# Fitting a nanobody to a DUF4258 protein

The target is a DUF4258 domain-containing protein from Phycisphaerae. Its binding site spans helices, a short strand and loops, mixing nonpolar patches with charged, mostly acidic, side chains.

Target sequence: MNTNATRAHSTIRRCIEAERFRLSEHFAKRMDDRGLFWADVLAAIDAPTRFEPDGFDAASRARWIVEGPCADGAPIGIVCAIGRDDAGELTVFVTLYWER

Starting nanobody: QVQLQESGGGLEQAGDSLRLSCAASGLTISNDIIGWFRQAPGKEREFVAYIWVIINKTYYTNSVKGRFTISRDNAKNTVYLQMNSLKPEDTAVYYCARLGMRRGYESPEGYDYWGQGTQVTVSS

Structure prediction before any mutation:
């Protein structure tokens, strides 16, 4: 991973640890439809096989693609956005998919 | 830092209704799955219901289905358990909890933060 990706990855992990994150309704519904738990999302984020920028969303938040194995080893992809509010950095989990 | 506080327990007659509250601090409840459990004297904690707050998905154990309703108020960071048509077998200390690793929605071992409990007593 390059320096920007390493910094973004660290930011996402700090946001999770500090409870500075939000699940979109779409993200949670995708988890439910696929029988995935938060532990699966964390496993993929902790050991990513792909971590790349994905442009910006409508709120000008930098988007990132995180792919990695869920807790049982199956590959998943996660789209999240790093934004800010008055309290600092915030991570929004946007969507989730099976990697093929 | 994370705290869950139940309230609303009391003494009721069979057939009555009661609403329990689970107020949270130190976490944003909309990210979470919140479960209700109950424990009668001399018994293990047993699962009652859960809500996946952000998608408003609910699930109930068979013995309370149709009588109990779990709901949320994100603005108050609170989950409710509406208990209708109460029966003596509903007598227990009721606990709310937050699912930790999100494994085993119905298992107490999956929950990492617990309230102190509120007593519900139903007389015949």
């Amino acid at each position: 991973m390059n320096t920007n990706a390493t910094r973004a990855h660290s930011t996402i992990r700090r946001c999770i640890e500090a409870e500075r994150f939000r699940l979109s309704e779409h993200f949670a519904k995708r988890m439910d439809d696929r029988g995935l738990f938060w532990a699966d999302v964390l496993a993929a984020i902790d050991a990513p096989t792909r971590f790349e920028p994905d442009g910006f969303d409508a709120a000008s938040r930098a988007r990132w693609i995180v792919e990695g194995p869920c807790a049982d080893g199956a590959p998943i992809g996660i789209v999240c956005a790093i934004g800010r509010d008055d309290a600092g950095e915030l991570t929004v989990f946007v969507t989730l998919y099976w990697e093929r | 830092q994370v705290q869950l506080q139940e309230s609303g327990g009391g003494l009721e007659q069979a057939g009555d209704s009661l609403r329990l509250s689970c107020a949270a601090s130190g976490l944003t409840i909309s990210n979470d799955i919140i479960g209700w459990f109950r424990q009668a004297p001399g018994k293990e904690r047993e699962f009652v219901a859960y809500i996946w707050v952000i998608i408003n998905k609910t699930y109930y154990t068979n013995s309370v289905k149709g009588r109990f309703t779990i709901s949320r108020d994100n603005a108050k960071n609170t989950v409710y358990l509406q208990m209708n048509s109460l029966k003596p077998e509903d007598t227990a200390v009721y606990y709310c909890a937050r699912l930790g690793m999100r494994r085993g929605y119905e298992s107490p071992e999956g929950y990492d933060y617990w309230g102190q409990g509120t007593q519900v007593t139903v007389s015949s």

Every structure and every effect on binding here is a computed prediction, with nothing measured. Numbering runs sequentially along each chain, without an antibody scheme, and residues belong to the binder unless marked as the target's. Each candidate is made from the running best, initially the starting nanobody.

## Around the target's strand and adjoining helix

Q: Would Thr28Asp, in CDR1, strengthen the binder's grip?

A: No, it weakens the predicted grip. Threonine only grazes target Arg22, and aspartate does the same, forming no salt bridge despite its complementary charge. Ile54 gains packing against target Leu23, so the contacts leave the decline unexplained.

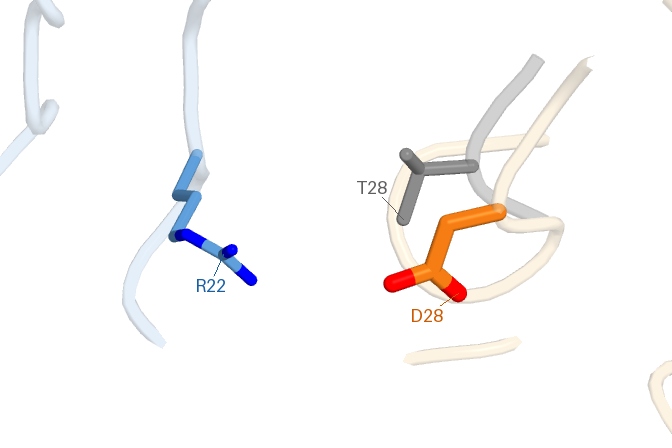
Thr28Asp beside target Arg22, with the old side chain gray, the new one orange and the target residue blue. Here and below, any dashes link polar atoms that lie close in one sampled model; the discussion ignores those that don't recur across predictions.

Q: Does Lys57Asn, in CDR2, leave binding better or worse than in the running best?

A: Far worse, by prediction. Lysine packs against target Asp32 and forms a salt bridge with it, while the mutant cannot be placed reliably on the target. Short, neutral asparagine probably lacks the reach and charge this pairing needs.

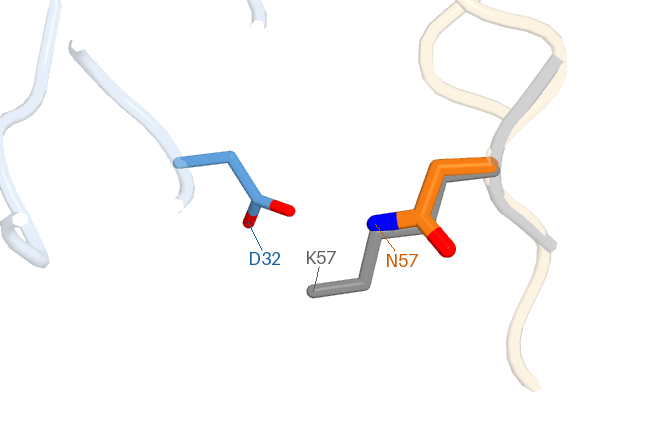
Lys57Asn beside target Asp32, with the variant laid onto the earlier pose.

Q: Does Ile34Met, in CDR1, weaken or strengthen the grip?

A: It weakens the modelled grip. Ile34 has no consistent target contact, yet with methionine the binding position becomes uncertain. The branched isoleucine may support the binding loops from within.

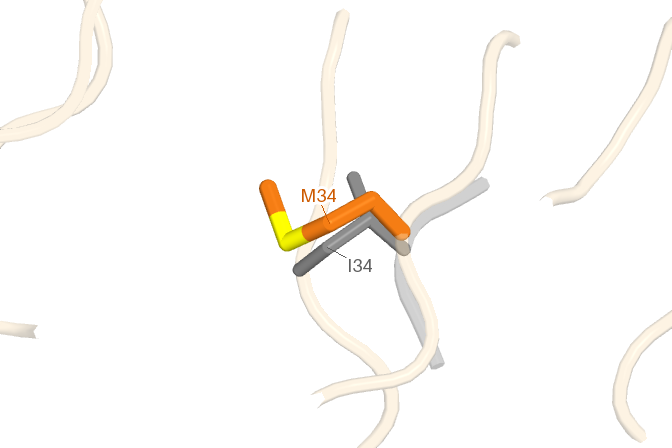
Ile34Met, with no target residue close enough to draw.

Q: Would Arg102Lys, in CDR3, tighten binding?

A: No, predicted binding stays roughly where it was. Both side chains are long and positive, and both merely brush target Phe37, so the exchange alters little.

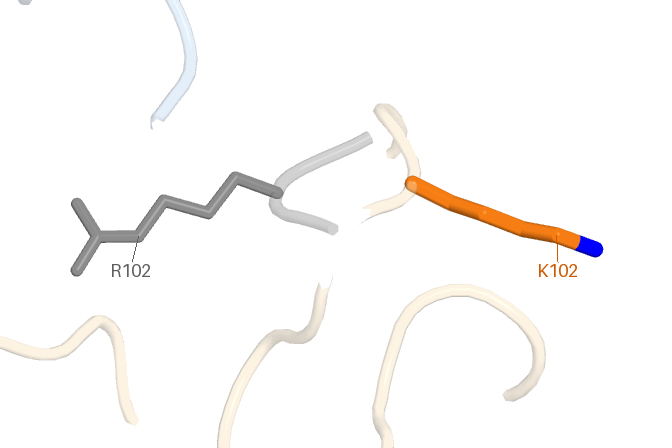
Arg102Lys, with the old binder laid onto the new pose and no target residue near enough to draw.

Q: Is binding better or worse with Ile55Phe, in CDR2?

A: It is predicted to be far worse. Isoleucine rests against target Ala28 and Asp32, one helical turn apart, whereas the mutant has no dependable placement. A broad, rigid ring may be too bulky to lie against the helix here.

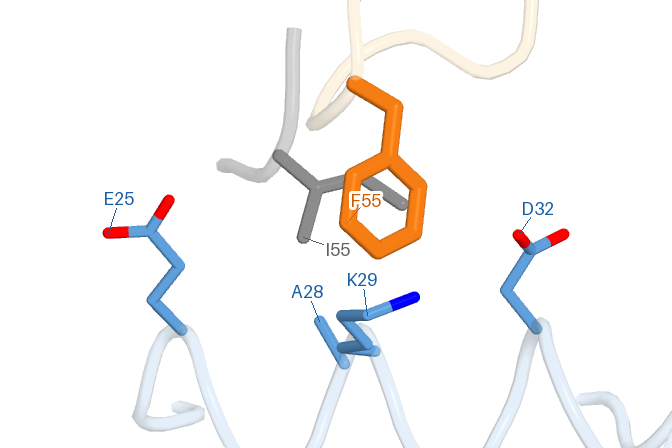
Ile55Phe beside target Glu25, Ala28, Lys29 and Asp32.

Q: Does Asn31Asp, in CDR1, loosen or tighten the hold?

A: It greatly loosens the computed hold. Asparagine hydrogen-bonds to the backbone of target Phe21 and Leu23 and packs against that phenylalanine. With aspartate, no convincing complex emerges. Although similar in shape, aspartate adds a charge and loses the amide's hydrogen-bond donor, probably spoiling the match to the strand.

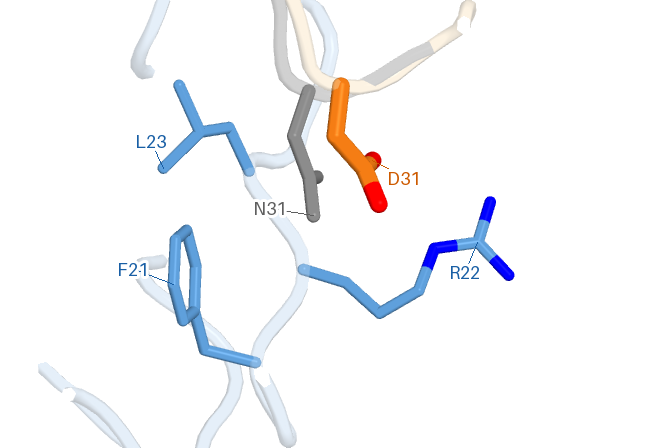
Asn31Asp beside target Phe21, Arg22 and Leu23.

## The rim and the acidic side chains

Q: Would Gly104Ser, in CDR3, strengthen the grip?

A: Yes, it strengthens predicted binding and joins the running best. Glycine lightly touches target Phe37, and serine keeps no steady contact at all, so the contacts do not explain the gain.

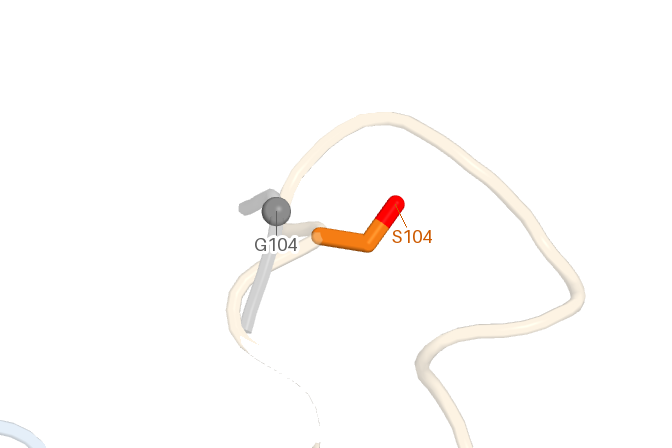
Gly104Ser, with no target residue close enough to draw.

Q: With Gly26Lys, in CDR1, does the binder hold the target more or less firmly than the running best?

A: Less firmly, in the prediction. Glycine skims target Glu19, but lysine finds no lasting partner, although Asn31 gains packing against target Leu23. Placing a positive charge near an acid does not ensure a salt bridge, and the loop may prefer glycine's backbone freedom.

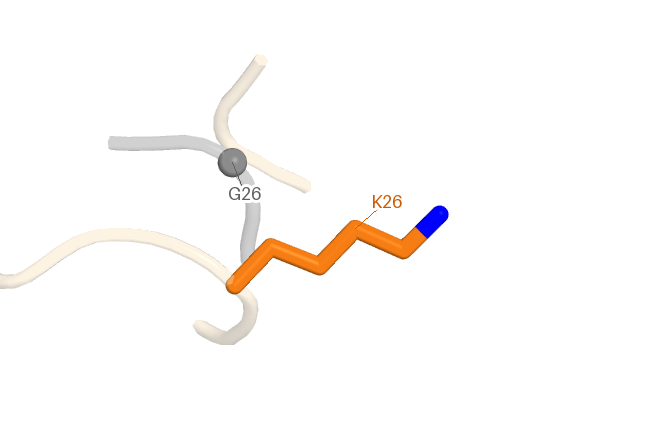
Gly26Lys, with no target residue within drawing range.

Q: With Ser104 in place, does Lys57Asn weaken or strengthen the grip?

A: It again weakens the predicted grip sharply. The mutation removes the lysine that packs and pairs with target Asp32, and the complex is once more uncertain. The change in CDR3 apparently cannot compensate.

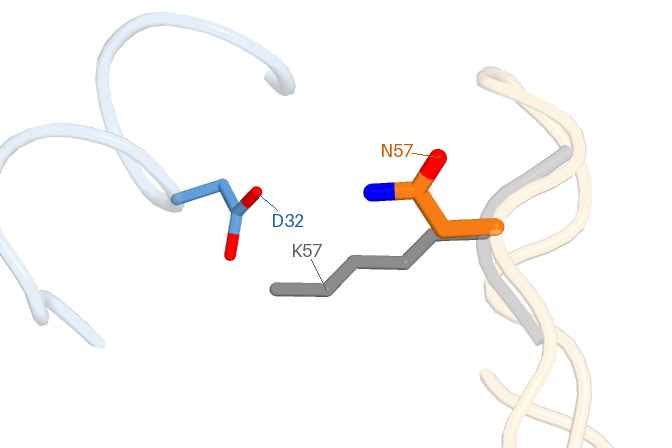
Lys57Asn overlaid on the earlier design's pose, beside target Asp32.

Q: Would Asp32Tyr, in the binder's CDR1, tighten binding?

A: Yes, modelled binding tightens, and the mutation is carried forward. The binder's aspartate has no stable target contact, whereas tyrosine packs against target Glu19 and hydrogen-bonds to it. The ring supplies reach and the hydroxyl a donor; removing a negative charge near the glutamate may also help.

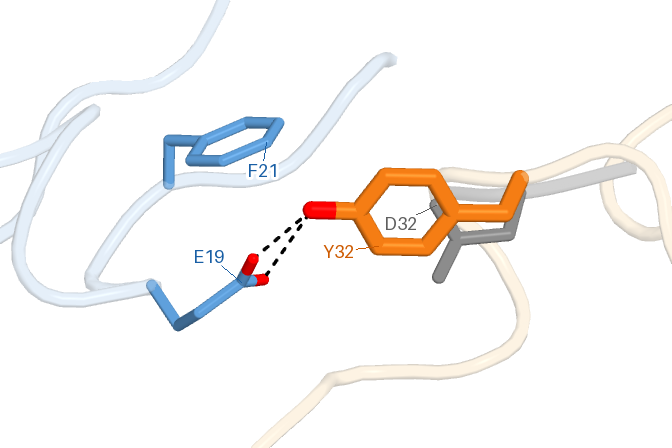
Binder mutation Asp32Tyr beside target Glu19 and Phe21.

## The helical faces and target Phe37

Q: Does Trp52Phe, in CDR2, leave binding better or worse?

A: Better, as computed, so Phe52 enters the running best. Tryptophan lies against target Ala28, Met31 and Asp32, and phenylalanine keeps all but the methionine contact. The smaller ring may sit more comfortably on the helix, though the contacts alone do not show why it is preferred.

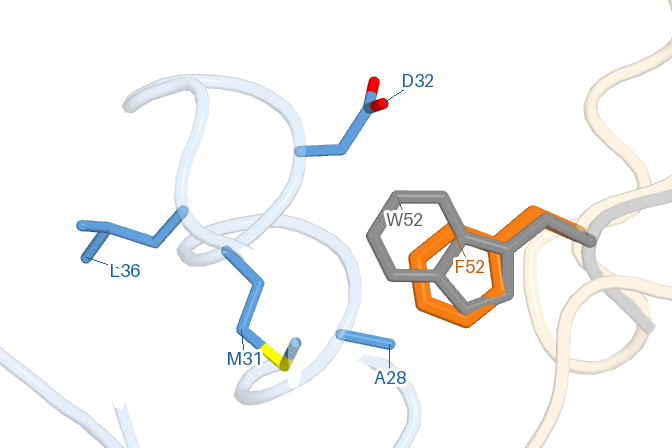
Trp52Phe beside target Ala28, Met31, Asp32 and Leu36.

Q: Does Tyr105His, in CDR3, weaken or strengthen the hold?

A: Neither; the predicted hold is essentially unchanged, and Tyr105 stays. Either ring packs against target Phe37. Elsewhere, Ile55 gains packing with target Glu25, and Arg102 with target Phe37 and Asp40. Meanwhile, Met101 loses target Ala39 and Leu42, and Arg103 loses its hydrogen bond to the backbone of target Gly35. These shifts may cancel out.

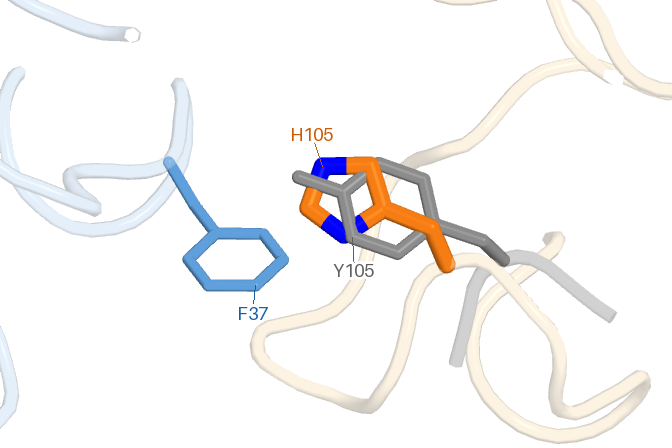
Tyr105His beside target Phe37.

Q: Would Met101Glu, in CDR3, strengthen the grip?

A: No, the grip is expected to weaken. Methionine covers target Ala39 and Leu42, while glutamate retains only the leucine. This nonpolar patch probably offers too little to repay stripping water from a carboxylate.

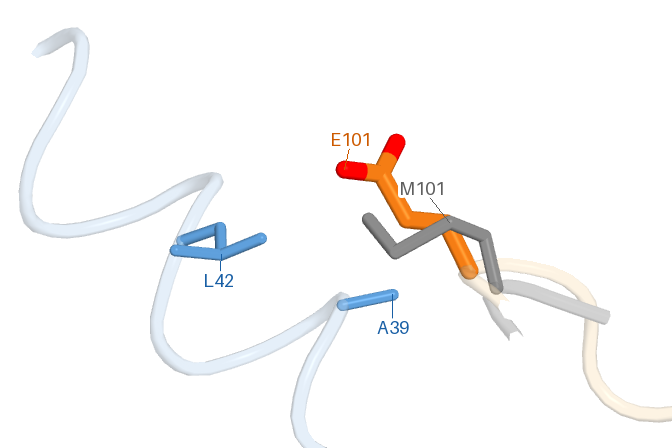
Met101Glu beside target Ala39 and Leu42.

## CDR1 at target Glu19, and the CDR3 loop

Q: Is binding better or worse with Tyr32Asn, in CDR1?

A: Worse, by prediction. Tyrosine's hydrogen bond and packing with target Glu19 disappear, and asparagine establishes nothing steady instead. It can donate hydrogen bonds but is probably too short to deliver one here.

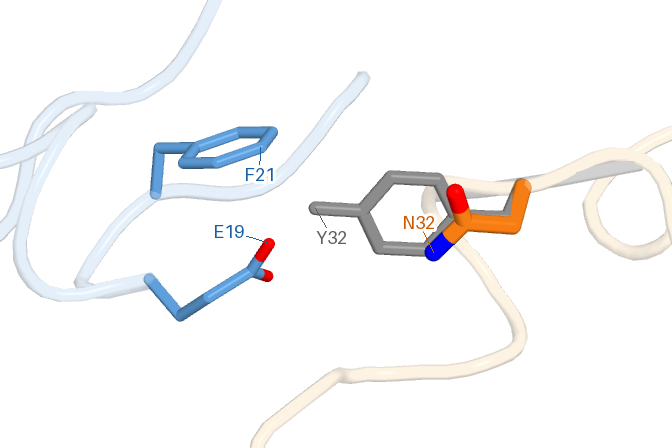
Tyr32Asn beside target Glu19 and Phe21.

Q: Does Tyr32Gln loosen or tighten the grip?

A: It loosens the modelled grip. Glutamine is longer than asparagine but only grazes target Glu19, reproducing neither tyrosine's hydrogen bond nor its packing. Together, the variants suggest that this position benefits from a donor held out on a rigid ring.

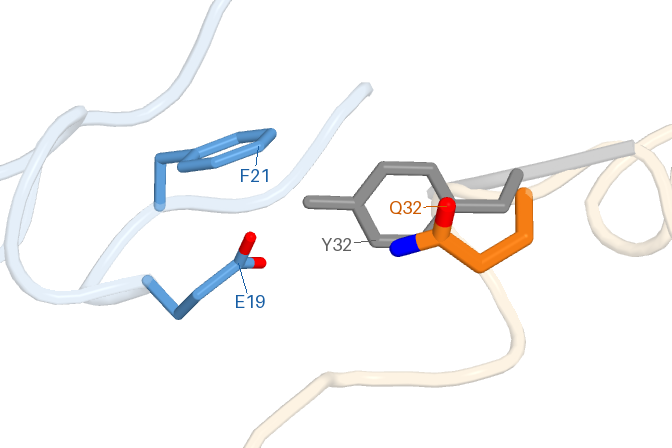
Tyr32Gln beside target Glu19 and Phe21.

Q: Would Arg102Gly, in CDR3, strengthen binding?

A: Yes, predicted binding strengthens, and Gly102 is kept. Arginine brushes target Phe37; glycine brushes both that residue and target Ala39. Elsewhere, Tyr32 gains packing with target Phe21, and Phe52 with target Leu23 and Met31, while Arg103 loses its hydrogen bond to the backbone of target Gly35. Since lysine behaves like arginine here, removing a long, positive side chain may be what lets the other loops settle closer.

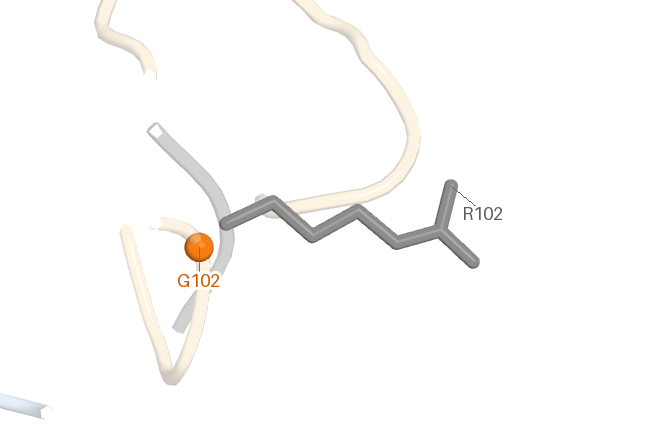
Arg102Gly, with no target residue close enough to draw.

Q: Does Asn31Arg, in CDR1, leave binding better or worse?

A: Worse, as computed. Arginine still packs against target Phe21 and bonds to its backbone, but trades asparagine's hydrogen bond to target Leu23 for a backbone hydrogen bond and salt bridge with target Glu19. Packing is also lost between Thr28 and target Arg22, Tyr32 and target Glu19, and Phe52 and target Leu23. The new charge pair seems to cost too much of the surrounding fit.

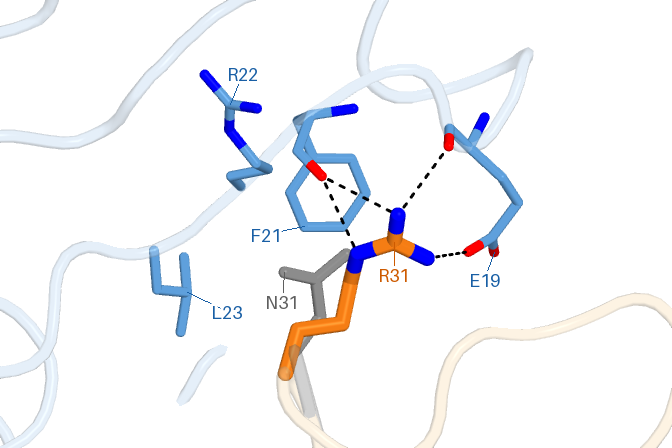
Asn31Arg beside target Glu19, Phe21, Arg22 and Leu23.

Q: Does Ser104Gly, in CDR3, weaken or strengthen the grip?

A: Neither; predicted binding looks about equal, and Ser104 stays. Both residues make only glancing contact with target Phe37. Serine's earlier advantage may depend on the surrounding sequence, which has since changed.

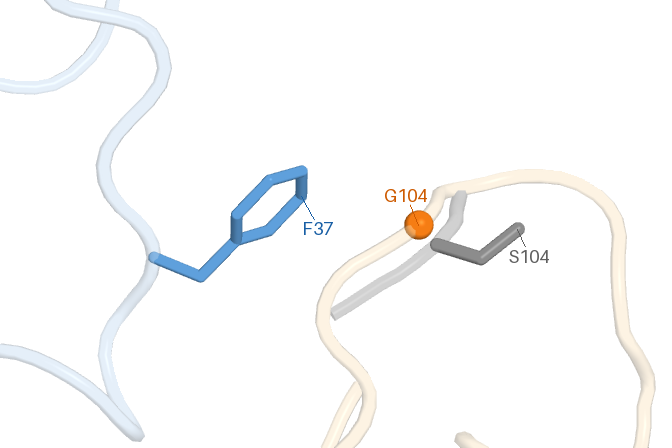
Ser104Gly beside target Phe37.

## The whole interface

The best design overall carries Asp32Tyr+Trp52Phe+Arg102Gly+Gly104Ser. It is predicted to bind far better than the starting nanobody, and its interface is modelled with confidence.

Final nanobody: QVQLQESGGGLEQAGDSLRLSCAASGLTISNYIIGWFRQAPGKEREFVAYIFVIINKTYYTNSVKGRFTISRDNAKNTVYLQMNSLKPEDTAVYYCARLGMGRSYESPEGYDYWGQGTQVTVSS

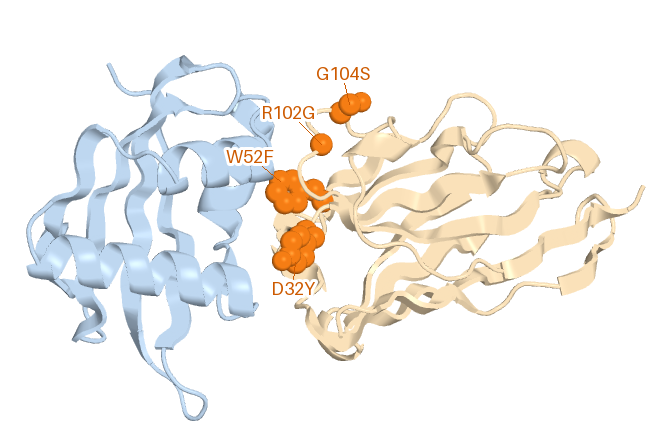
The final complex, with the target pale blue, the binder pale orange and side chains that differ from the start as orange spheres.

At the target's strand and neighbouring loop, the predictions favor a compact amide, Asn31, to bond with the backbone of target Phe21 and Leu23. They also favor an aromatic donor, Tyr32, for target Glu19. Along the adjoining helix, they prefer a modest ring at Phe52, a branched aliphatic side chain at Ile55 and a long, positive one at Lys57 to pair with target Asp32.

In CDR3, they favor nonpolar Met101 against target Ala39 and Leu42, with glycine at position 102. Tyrosine and histidine serve about equally at position 105 against target Phe37, as do serine and glycine at position 104 in the final background. The final model also has salt bridges from Arg98 to target Glu19 and from Arg103 to target Asp40 and Asp72, although no candidate mutates either arginine.

The predictions argue against acids at binder positions 28, 31, 32 and 101, arginine at 31, amides at 32, phenylalanine at 55, lysine at 26 and methionine at 34, and strongly against trading Lys57 for a short, neutral side chain.